The target is a DUF3077 domain-containing protein, possibly just one domain of it: MQMDYATSASHLFDPDLPTASAVLVSLSCVATRYAVNPSEDLALLGCSLAQTLMAPEYAESGLIQTAAKQLLQDWQALLQAHQAMAMQQAITDGLPQSTTLQ

The starting binder is a nanobody of 119 residues: EVQLQESGGGLVQAGGSLRLSCAASGRTSGNIAMGWFRQAPGKEREFVAEIQLNIPISYYADSVKGRFTISRDNAKNTVYLQMNSLKPEDTAVYYCAALDALSTNYDYWGQGTQVTVSS

Here is the predicted structure of the unmutated complex.
């Protein structure tokens, strides 16, 4: 049997904590925007939101925990790809610009 | 790799206030959160507060809620911990930490700053 009174008091004091549903909706919106216009910033945001779902404050559902783990892994893979592309671009920018295809 | 430097620790009377700073330098672009942890002598290190860097969410340990506030500057390279209504049990070494987006644990830590609250 689980005691619930500490959870109630904590939520009332901290109005900035979103619900798990709000975080999941935000992840859905970020995923949609990412599909239209991929970027490192959107991948970072995806990682932030997925990591948030793994916090103990959101551990109320095994489904959410399982989904959060998978979402984090997928967003980390996307972020890693962007960071690799940014590193390659930094190397290219260190060379003299010889041609630009327009 | 991110490097973290704490400052602002010291000796303060019970009921007083202190503000800790954590300056982040080096590679900061992959971090998604920064936090404060503390360790008193003979005790395990415990979570104090966390600020998410890409969403407007902060978390606090129950023991500090309403007394401590985590914040960051507009440049997002410095995080602060405002500590009000300090108690002797807040006495500890305070560590700043950073969470990389590709990690599940805080992997980057500062050297710590001592906070001592006298009665």
């Amino acid at each position: 049997m689980q005691m619930d009174y500490a959870t109630s008091a904590s939520h009332l004091f901290d109005p900035d904590l979103p619900t798990a549903s709000a975080v999941l909706v935000s992840l859905s919106c970020v995923a949609t925007r990412y599909a239209v216009n991929p970027s490192e910033d959107l991948a970072l945001l995806g990682c932030s939101l997925a990591q948030t779902l793994m916090a103990p404050e959101y551990a109320e559902s095994g489904l959410i925990q399982t989904a959060a783990k998978q979402l984090l892994q997928d967003w980390q893979a996307l972020l890693q790809a962007h960071q690799a592309m940014a590193m390659q671009q930094a190397i290219t920018d260190g060379l003299p610009q010889s041609t630009t295809l327009q | 790799e991110v490097q973290l430097q704490e400052s602002g620790g010291g000796l303060v009377q019970a009921g007083g206030s202190l503000r800790l700073s954590c300056a982040a330098s080096g590679r900061t672009s992959g971090n998604i959160a920064m936090g404060w942890f503390r360790q008193a002598p003979g005790k395990e290190r415990e979570f104090v507060a966390e600020i998410q860097l890409n969403i407007p969410i902060s978390y606090y340990a129950d023991s500090v809620k309403g007394r401590f506030t985590i914040s960051r500057d507009n440049a997002k390279n410095t995080v602060y911990l405002q500590m009000n209504s300090l108690k002797p049990e807040d006495t500890a070494v305070y560590y700043c930490a950073a969470l990389d987006a590709l990690s599940t644990n805080y992997d980057y830590w500062g050297q710590g700053t001592q906070v001592t609250v006298s009665s």

Let's begin with the site, numbering each chain sequentially rather than by an antibody scheme. The target offers a helical surface where leucines alternate with small or polar residues: Leu44, Cys47, Ser48, Leu49 and Gln51 along one stretch, Gln76 and Leu79 along another. Its loop residues Leu17, Pro18 and Glu57 complete the patch.

All three binding loops of the nanobody take part. From CDR1, Ile32 rests against the target's Leu44, Ser48 and Gln51. In CDR2, Asn54 hydrogen-bonds to Ser48, Ile55 meets Leu49, Ile57 meets Pro18, and Tyr59 lies against Leu17 and Glu57. From CDR3, Leu99 contacts Gln51, Ala101 touches Cys47 and bonds through its backbone to Gln76, and Leu102 covers Gln76 and Leu79.

Every structure and outcome here is computed rather than measured, and real binding may differ. Mutations always refer to the binder, and each variant is built from and compared with the best design so far, which we'll call the reference.

## Variant 1: positions 54 and 102

The predicted effect of p.Asn54Thr + p.Leu102Ala on binding is unfavorable. In the reference, Asn54 bonds to the target's Ser48, and Leu102 lies across its Gln76 and Leu79. The variant cannot be placed reliably on the target, so we have no new contacts to inspect. Threonine has less reach than asparagine, and alanine removes most of leucine's greasy surface. Either could be responsible.

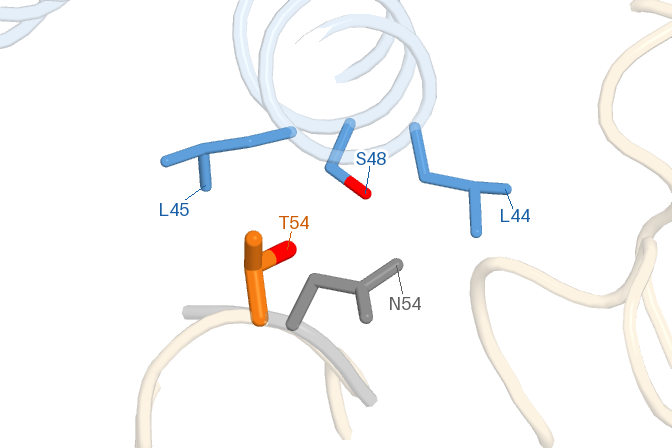
Here p.Asn54Thr is laid onto the earlier pose near the target's Leu44, Leu45 and Ser48, with the old side chain gray, the new one orange and target residues blue. Here and below, any dashes link polar atoms that lie close in one sampled model; the text counts only contacts that most of the models share.

## Variant 2: positions 30 and 102

With p.Gly30Ala + p.Leu102Met, the nanobody is expected to bind the target worse. Gly30, in CDR1, only grazes the target's Leu44, and no trustworthy binding arrangement emerges after the change. Methionine keeps position 102 hydrophobic but trades a branched shape for a flexible one, while alanine restricts a backbone that glycine leaves free. We can't separate those effects.

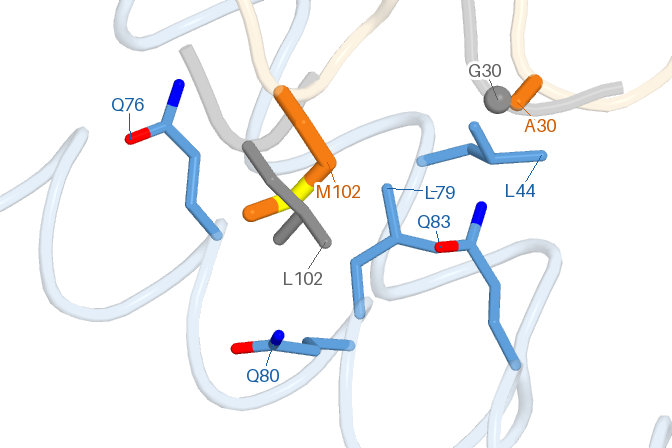
The mutations p.Gly30Ala + p.Leu102Met are shown with the target's Leu44, Gln76, Leu79, Gln80 and Gln83.

## Variant 3: position 103

By prediction, p.Ser103Asn is likely a wash. Ser103, in CDR3, brushes the target's Gln51 and Gln76. Asparagine brushes only Gln76, and the binder shifts its position. Neither polar side chain engages much, which probably explains the indifference. We keep the starting design.

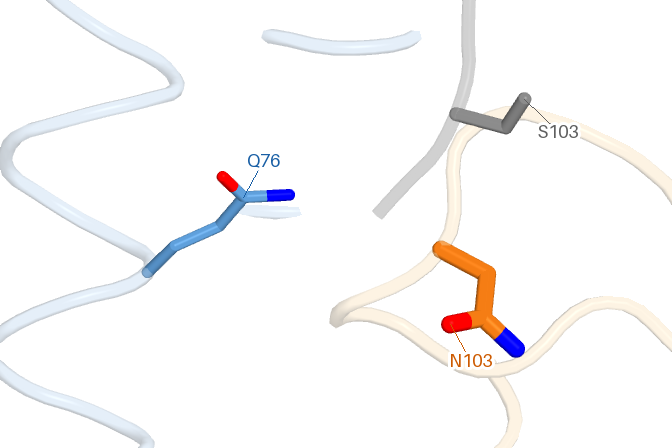
This view shows p.Ser103Asn beside the target's Gln76.

## Variant 4: position 32

For p.Ile32Pro, the computed change in binding is a decrease. Isoleucine spans the target's Leu44, Ser48 and Gln51, on successive turns of a helix. With proline, the docking becomes uncertain. Its ring has less reach and constrains the backbone, so it plausibly covers less of that surface and may distort CDR1 as well.

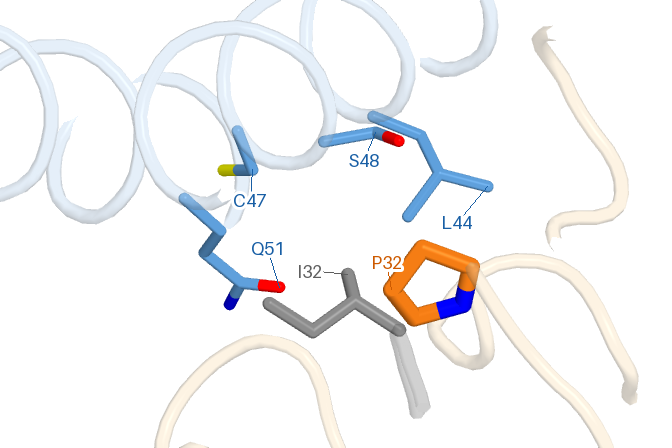
The mutation p.Ile32Pro appears with the target's Leu44, Cys47, Ser48 and Gln51.

## Variant 5: position 99

Swapping in p.Leu99Gly is predicted to leave a weaker binder. Leu99 leans on the target's Gln51, a reminder that glutamine has carbon atoms to pack against below its polar tip. The glycine variant finds no dependable placement. Removing the side chain presumably forfeits that contact and may loosen CDR3.

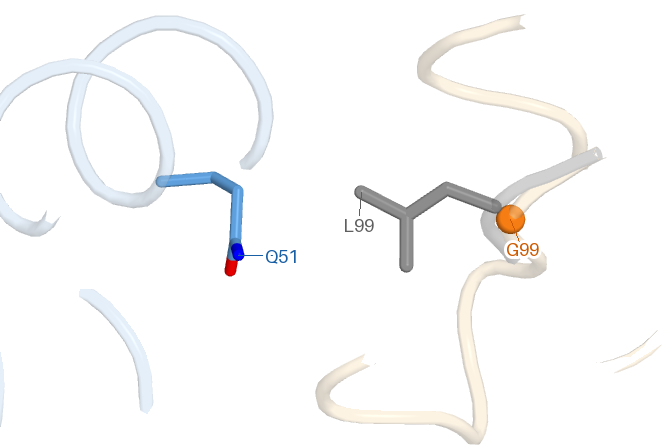
Here p.Leu99Gly is laid onto the earlier design's pose, next to the target's Gln51.

## Variant 6: positions 29 and 104

With p.Ser29Asn + p.Thr104Ile, predicted affinity is compromised. Both original residues are peripheral: Ser29 skims the target's Leu44, and Thr104 skims Gln51 and Leu72. Both replacements are larger, and the resulting complex is too uncertain to read. Such faint starting contacts don't explain the loss.

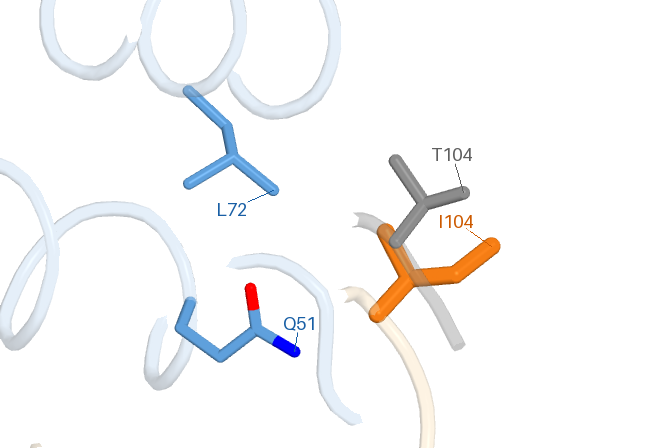
The mutation p.Thr104Ile is drawn with the target's Gln51 and Leu72.

## Variant 7: positions 32 and 102

The modelled effect of p.Ile32Val + p.Leu102Gln on binding is unfavorable. Valine shortens the side chain that spans the target's Leu44, Ser48 and Gln51, while glutamine puts a polar group where leucine met Gln76 and Leu79. Again the binder has no clear position. Weaker hydrophobic packing at either spot is a reasonable guess. Our reference is still the starting design.

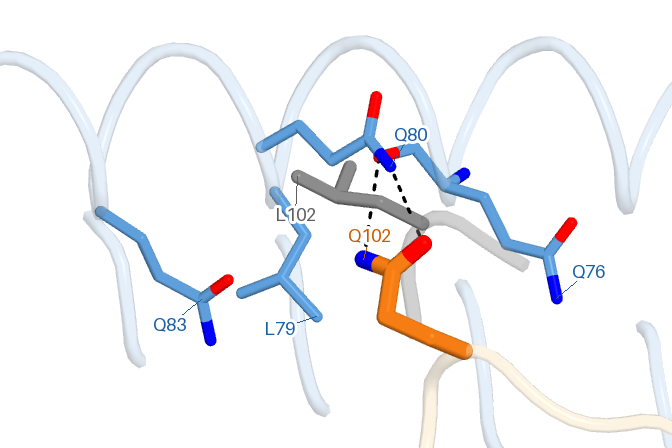
This view shows p.Leu102Gln among the target's Gln76, Leu79, Gln80 and Gln83.

## Variant 8: positions 54 and 59

With p.Asn54Leu + p.Tyr59Ile, the nanobody is predicted to bind the target better. Position 54 gives up its hydrogen bond to the target's Ser48 and instead nestles against Leu44, Leu45 and Ser48, a natural setting for a leucine. Position 59 moves from the target's Leu17 and Glu57 to its Tyr58.

Notice also what happens to a residue that hasn't changed. As the binder repositions, its Gln52 gains hydrogen bonds to the target's Ser48, Gln51 and Thr52. The benefit may come from this whole rearrangement, and neither mutation can claim it alone. Both are carried into the new reference.

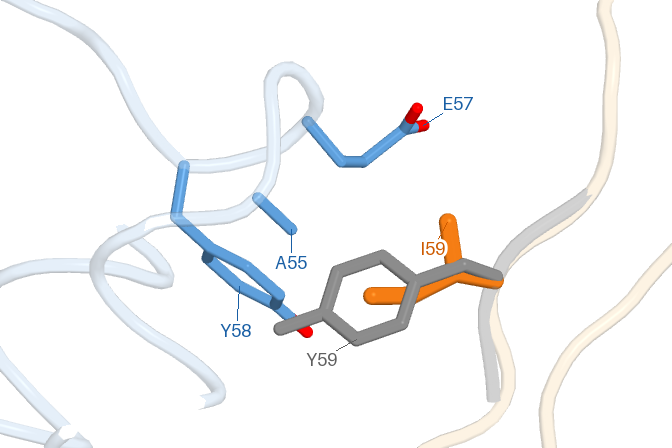
Here p.Tyr59Ile is shown near the target's Ala55, Glu57 and Tyr58, with the old binder laid onto the new pose.

## Variant 9: position 56

The computation makes p.Pro56Val a likely setback, and a large one. Pro56 has no consistent contact with the target, yet with valine there the complex is no longer convincingly defined. The contacts can't account for this. One inference is that proline's rigid backbone shapes CDR2, presenting the neighboring Leu54, Ile55 and Ile57 to the target.

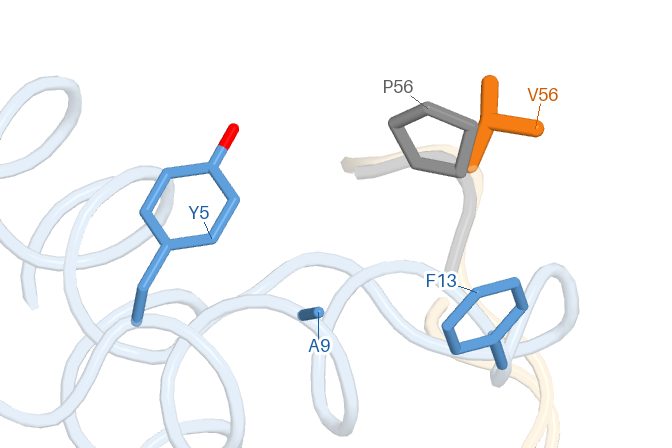
The mutation p.Pro56Val is drawn with the target's Tyr5, Ala9 and Phe13.

## Variant 10: positions 55 and 56

For p.Ile55Met + p.Pro56Ala, the expected change in binding is a large decrease. Ile55 sits against the target's Leu49 in the reference, but we can't tell where methionine would sit, because the placement is unreliable. A second replacement of Pro56 faring this badly fits a structural role for proline, although methionine may contribute. The reference keeps Ile55 and Pro56.

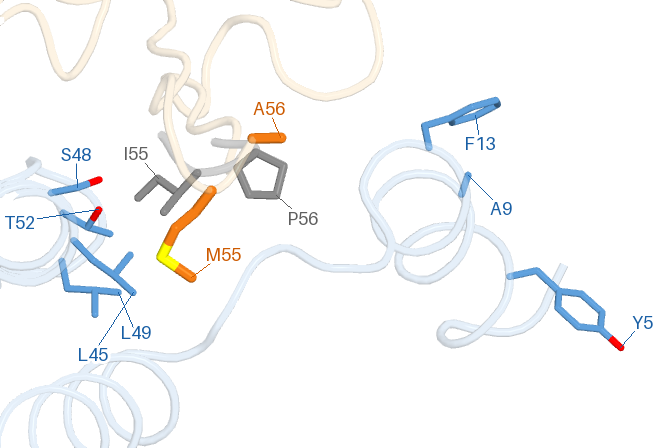
The mutations p.Ile55Met + p.Pro56Ala appear with target residues including Phe13, Leu45, Leu49 and Thr52.

## Variant 11: position 52

Swapping in p.Gln52Lys is predicted to leave a stronger binder. The glutamine in CDR2 hydrogen-bonds to the target's Ser48, Gln51 and Thr52. Lysine retains the bond to Thr52 and also lies against that residue. Elsewhere, the binder's Ile32 gains packing with Leu44, while its Ile57 loses contact with Thr52.

So counting hydrogen bonds would mislead us. Lysine combines a long carbon chain with a donor at its tip, and that pairing may suit threonine, which offers both a methyl and a hydroxyl. Lys52 joins the reference.

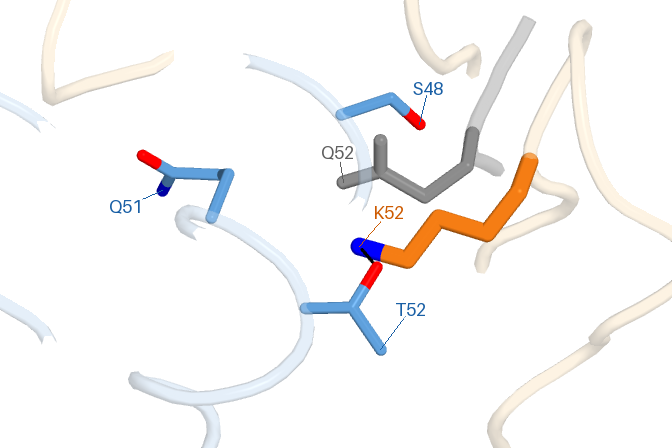
This view shows p.Gln52Lys beside the target's Ser48, Gln51 and Thr52.

## Variant 12: positions 30 and 99

With p.Gly30Asn + p.Leu99Met, computed affinity is improved. Where glycine hardly reached the target's Leu44, asparagine forms a hydrogen bond to its Gln83, amide to amide. Methionine takes over leucine's contact with Gln51.

The binder also shifts, and CDR3 settles differently. Thr104 now presses against the target's Gln51 and Leu72, and the backbone of Leu102 bonds to Gln76. In exchange, Ala101 leaves Cys47 and the backbone of Ser103 lets go of Gln76. The new CDR1 bond and the reseated CDR3 could each help, and both mutations go forward.

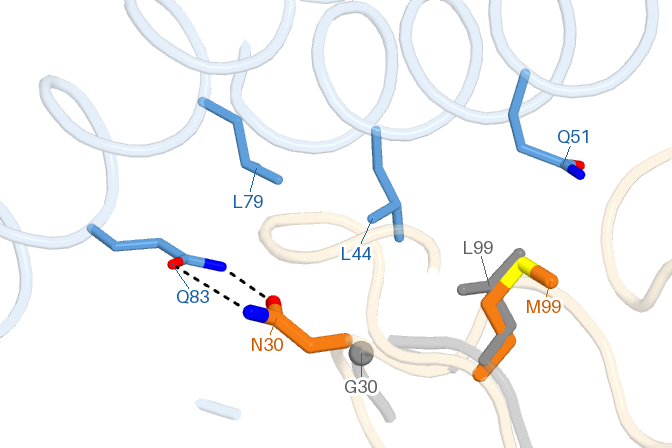
The mutations p.Gly30Asn + p.Leu99Met are shown with the target's Leu44, Gln51, Leu79 and Gln83.

## Variant 13: positions 59 and 99

The predicted effect of p.Ile59Tyr + p.Met99Leu on binding is unfavorable. Both mutations restore starting residues. Ile59 by now only skirts the target's Leu17 and Glu57, whereas tyrosine makes proper contact with Leu17. Leu99 still meets Gln51.

The losses lie elsewhere. The binder moves, Ala101 returns to the target's Cys47, and the Ser103 backbone bonds to Gln76 again. Thr104 comes away from Gln51 and Leu72, and Lys52 loses a hydrogen bond it makes to Gln51 in the current reference. This largely undoes the CDR3 rearrangement, hinting that methionine supports it. The reference stands.

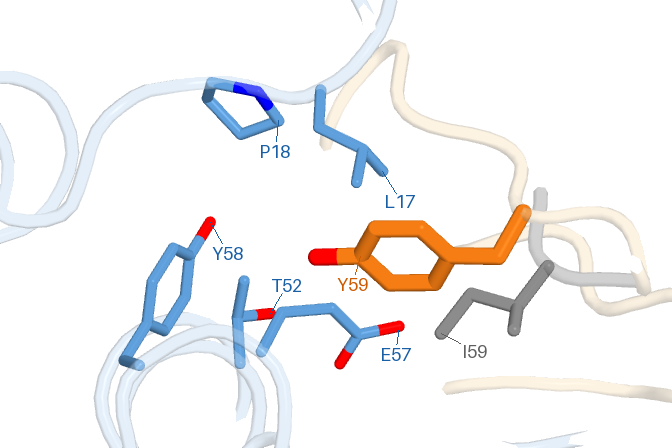
Here p.Ile59Tyr is drawn with target residues including Leu17, Glu57 and Tyr58.

## Variant 14: position 32

On its own, p.Ile32Val is expected to make the nanobody bind worse. Isoleucine covers the target's Leu44, Ser48 and Gln51, while valine, just one carbon smaller, holds only Ser48. Once more Lys52 loses its bond to Gln51, and Thr104 loses Gln51 and Leu72. Ala101 regains Cys47, and the backbones of Asp100 and Ser103 bond to Gln51, but these gains apparently don't compensate. Together with the proline result, this suggests that position 32 needs isoleucine's reach, so Ile32 stays.

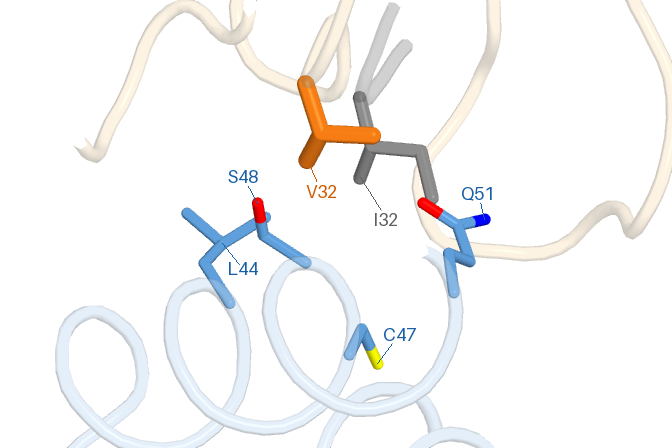
The mutation p.Ile32Val appears with the target's Leu44, Cys47, Ser48 and Gln51.

## Variant 15: positions 59 and 104

In the modelling, p.Ile59Tyr + p.Thr104Ala is likely a wash. Tyrosine turns glancing contacts with the target's Leu17 and Glu57 into real packing. Alanine gives up threonine's hold on Gln51 and Leu72, merely grazing them and Gln76. A gain and a loss may cancel, or neither may matter much. Since Tyr59 is tolerated here, suspicion for variant 13 leans toward Leu99, though that mutation is not isolated. The reference is unchanged.

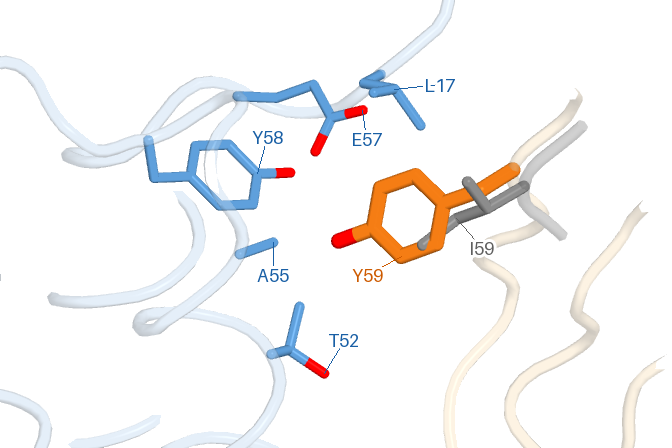
This view shows p.Ile59Tyr with target residues including Leu17, Thr52, Glu57 and Tyr58.

## Variant 16: positions 102 and 104

For p.Leu102Lys + p.Thr104Ile, the predicted change in binding is a decrease. Lysine preserves the backbone bond to the target's Gln76 and adds a hydrogen bond to Gln83, but it loses leucine's packing across Gln76, Leu79 and Gln80. Ile104 touches Gln51 and Leu72, just as threonine does. An exposed hydrogen bond may be poor compensation for buried hydrophobic surface, though isoleucine could share the blame. Neither mutation is kept.

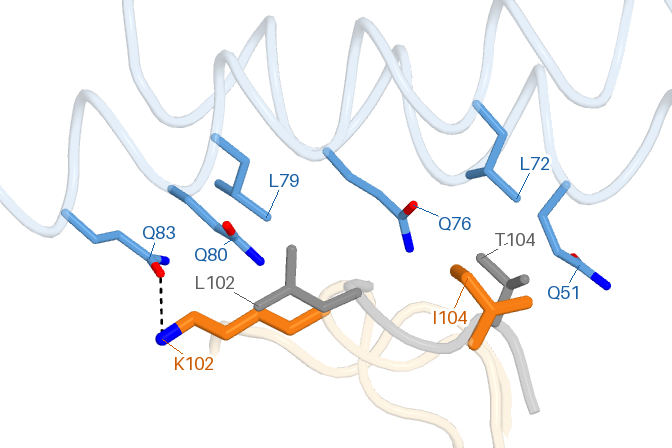
The mutations p.Leu102Lys + p.Thr104Ile are drawn with the target's Gln51, Leu72, Gln76, Leu79, Gln80 and Gln83.

## What this target asks for

The best design overall is variant 12: EVQLQESGGGLVQAGGSLRLSCAASGRTSNNIAMGWFRQAPGKEREFVAEIKLLIPISIYADSVKGRFTISRDNAKNTVYLQMNSLKPEDTAVYYCAAMDALSTNYDYWGQGTQVTVSS

It carries p.Gly30Asn + p.Gln52Lys + p.Asn54Leu + p.Tyr59Ile + p.Leu99Met. Its predicted binding is far better than that of the starting design, with moderate confidence in the modelled interface.

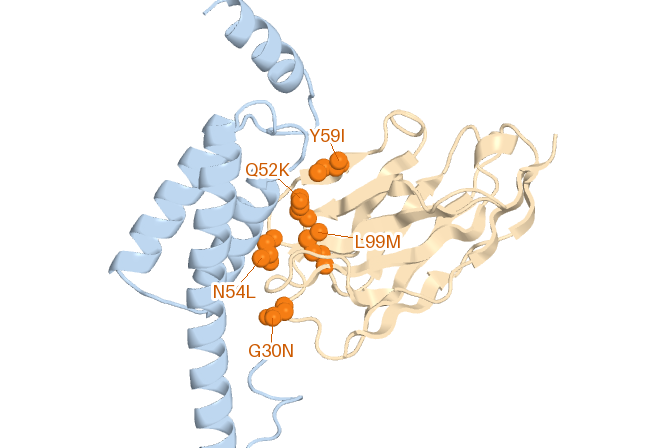
The whole final complex is shown with the target pale blue, the binder pale orange, and side chains that differ from the start as orange spheres.

The predictions favor hydrophobic side chains laid along the target's helices. The binder's Ile32 and Leu54 cover the surface around Leu44 and Ser48, Ile55 meets Leu49 and Thr52, and Leu102 spans Gln76, Leu79 and Gln80. Met99 and Thr104 close around the target's Gln51, and Ile57 reaches its loop at Pro18.

Polar groups complete the fit. The favored design has a long donor, Lys52, bonding to the target's Gln51 while lying against Thr52, and an amide, Asn30, bonding to Gln83. The backbones of Ala101 and Leu102 engage Gln76, and framework Lys65 forms a salt bridge with the target's Asp14. Binder positions 59 and 103 appear more forgiving.

The predictions argue against shortening Ile32 or stripping the side chain from position 99. Every variant replacing Leu102 also fares worse, although each carries a second mutation. Above all, they favor keeping Pro56, which makes no steady contact itself but may hold its neighbors where this target needs them.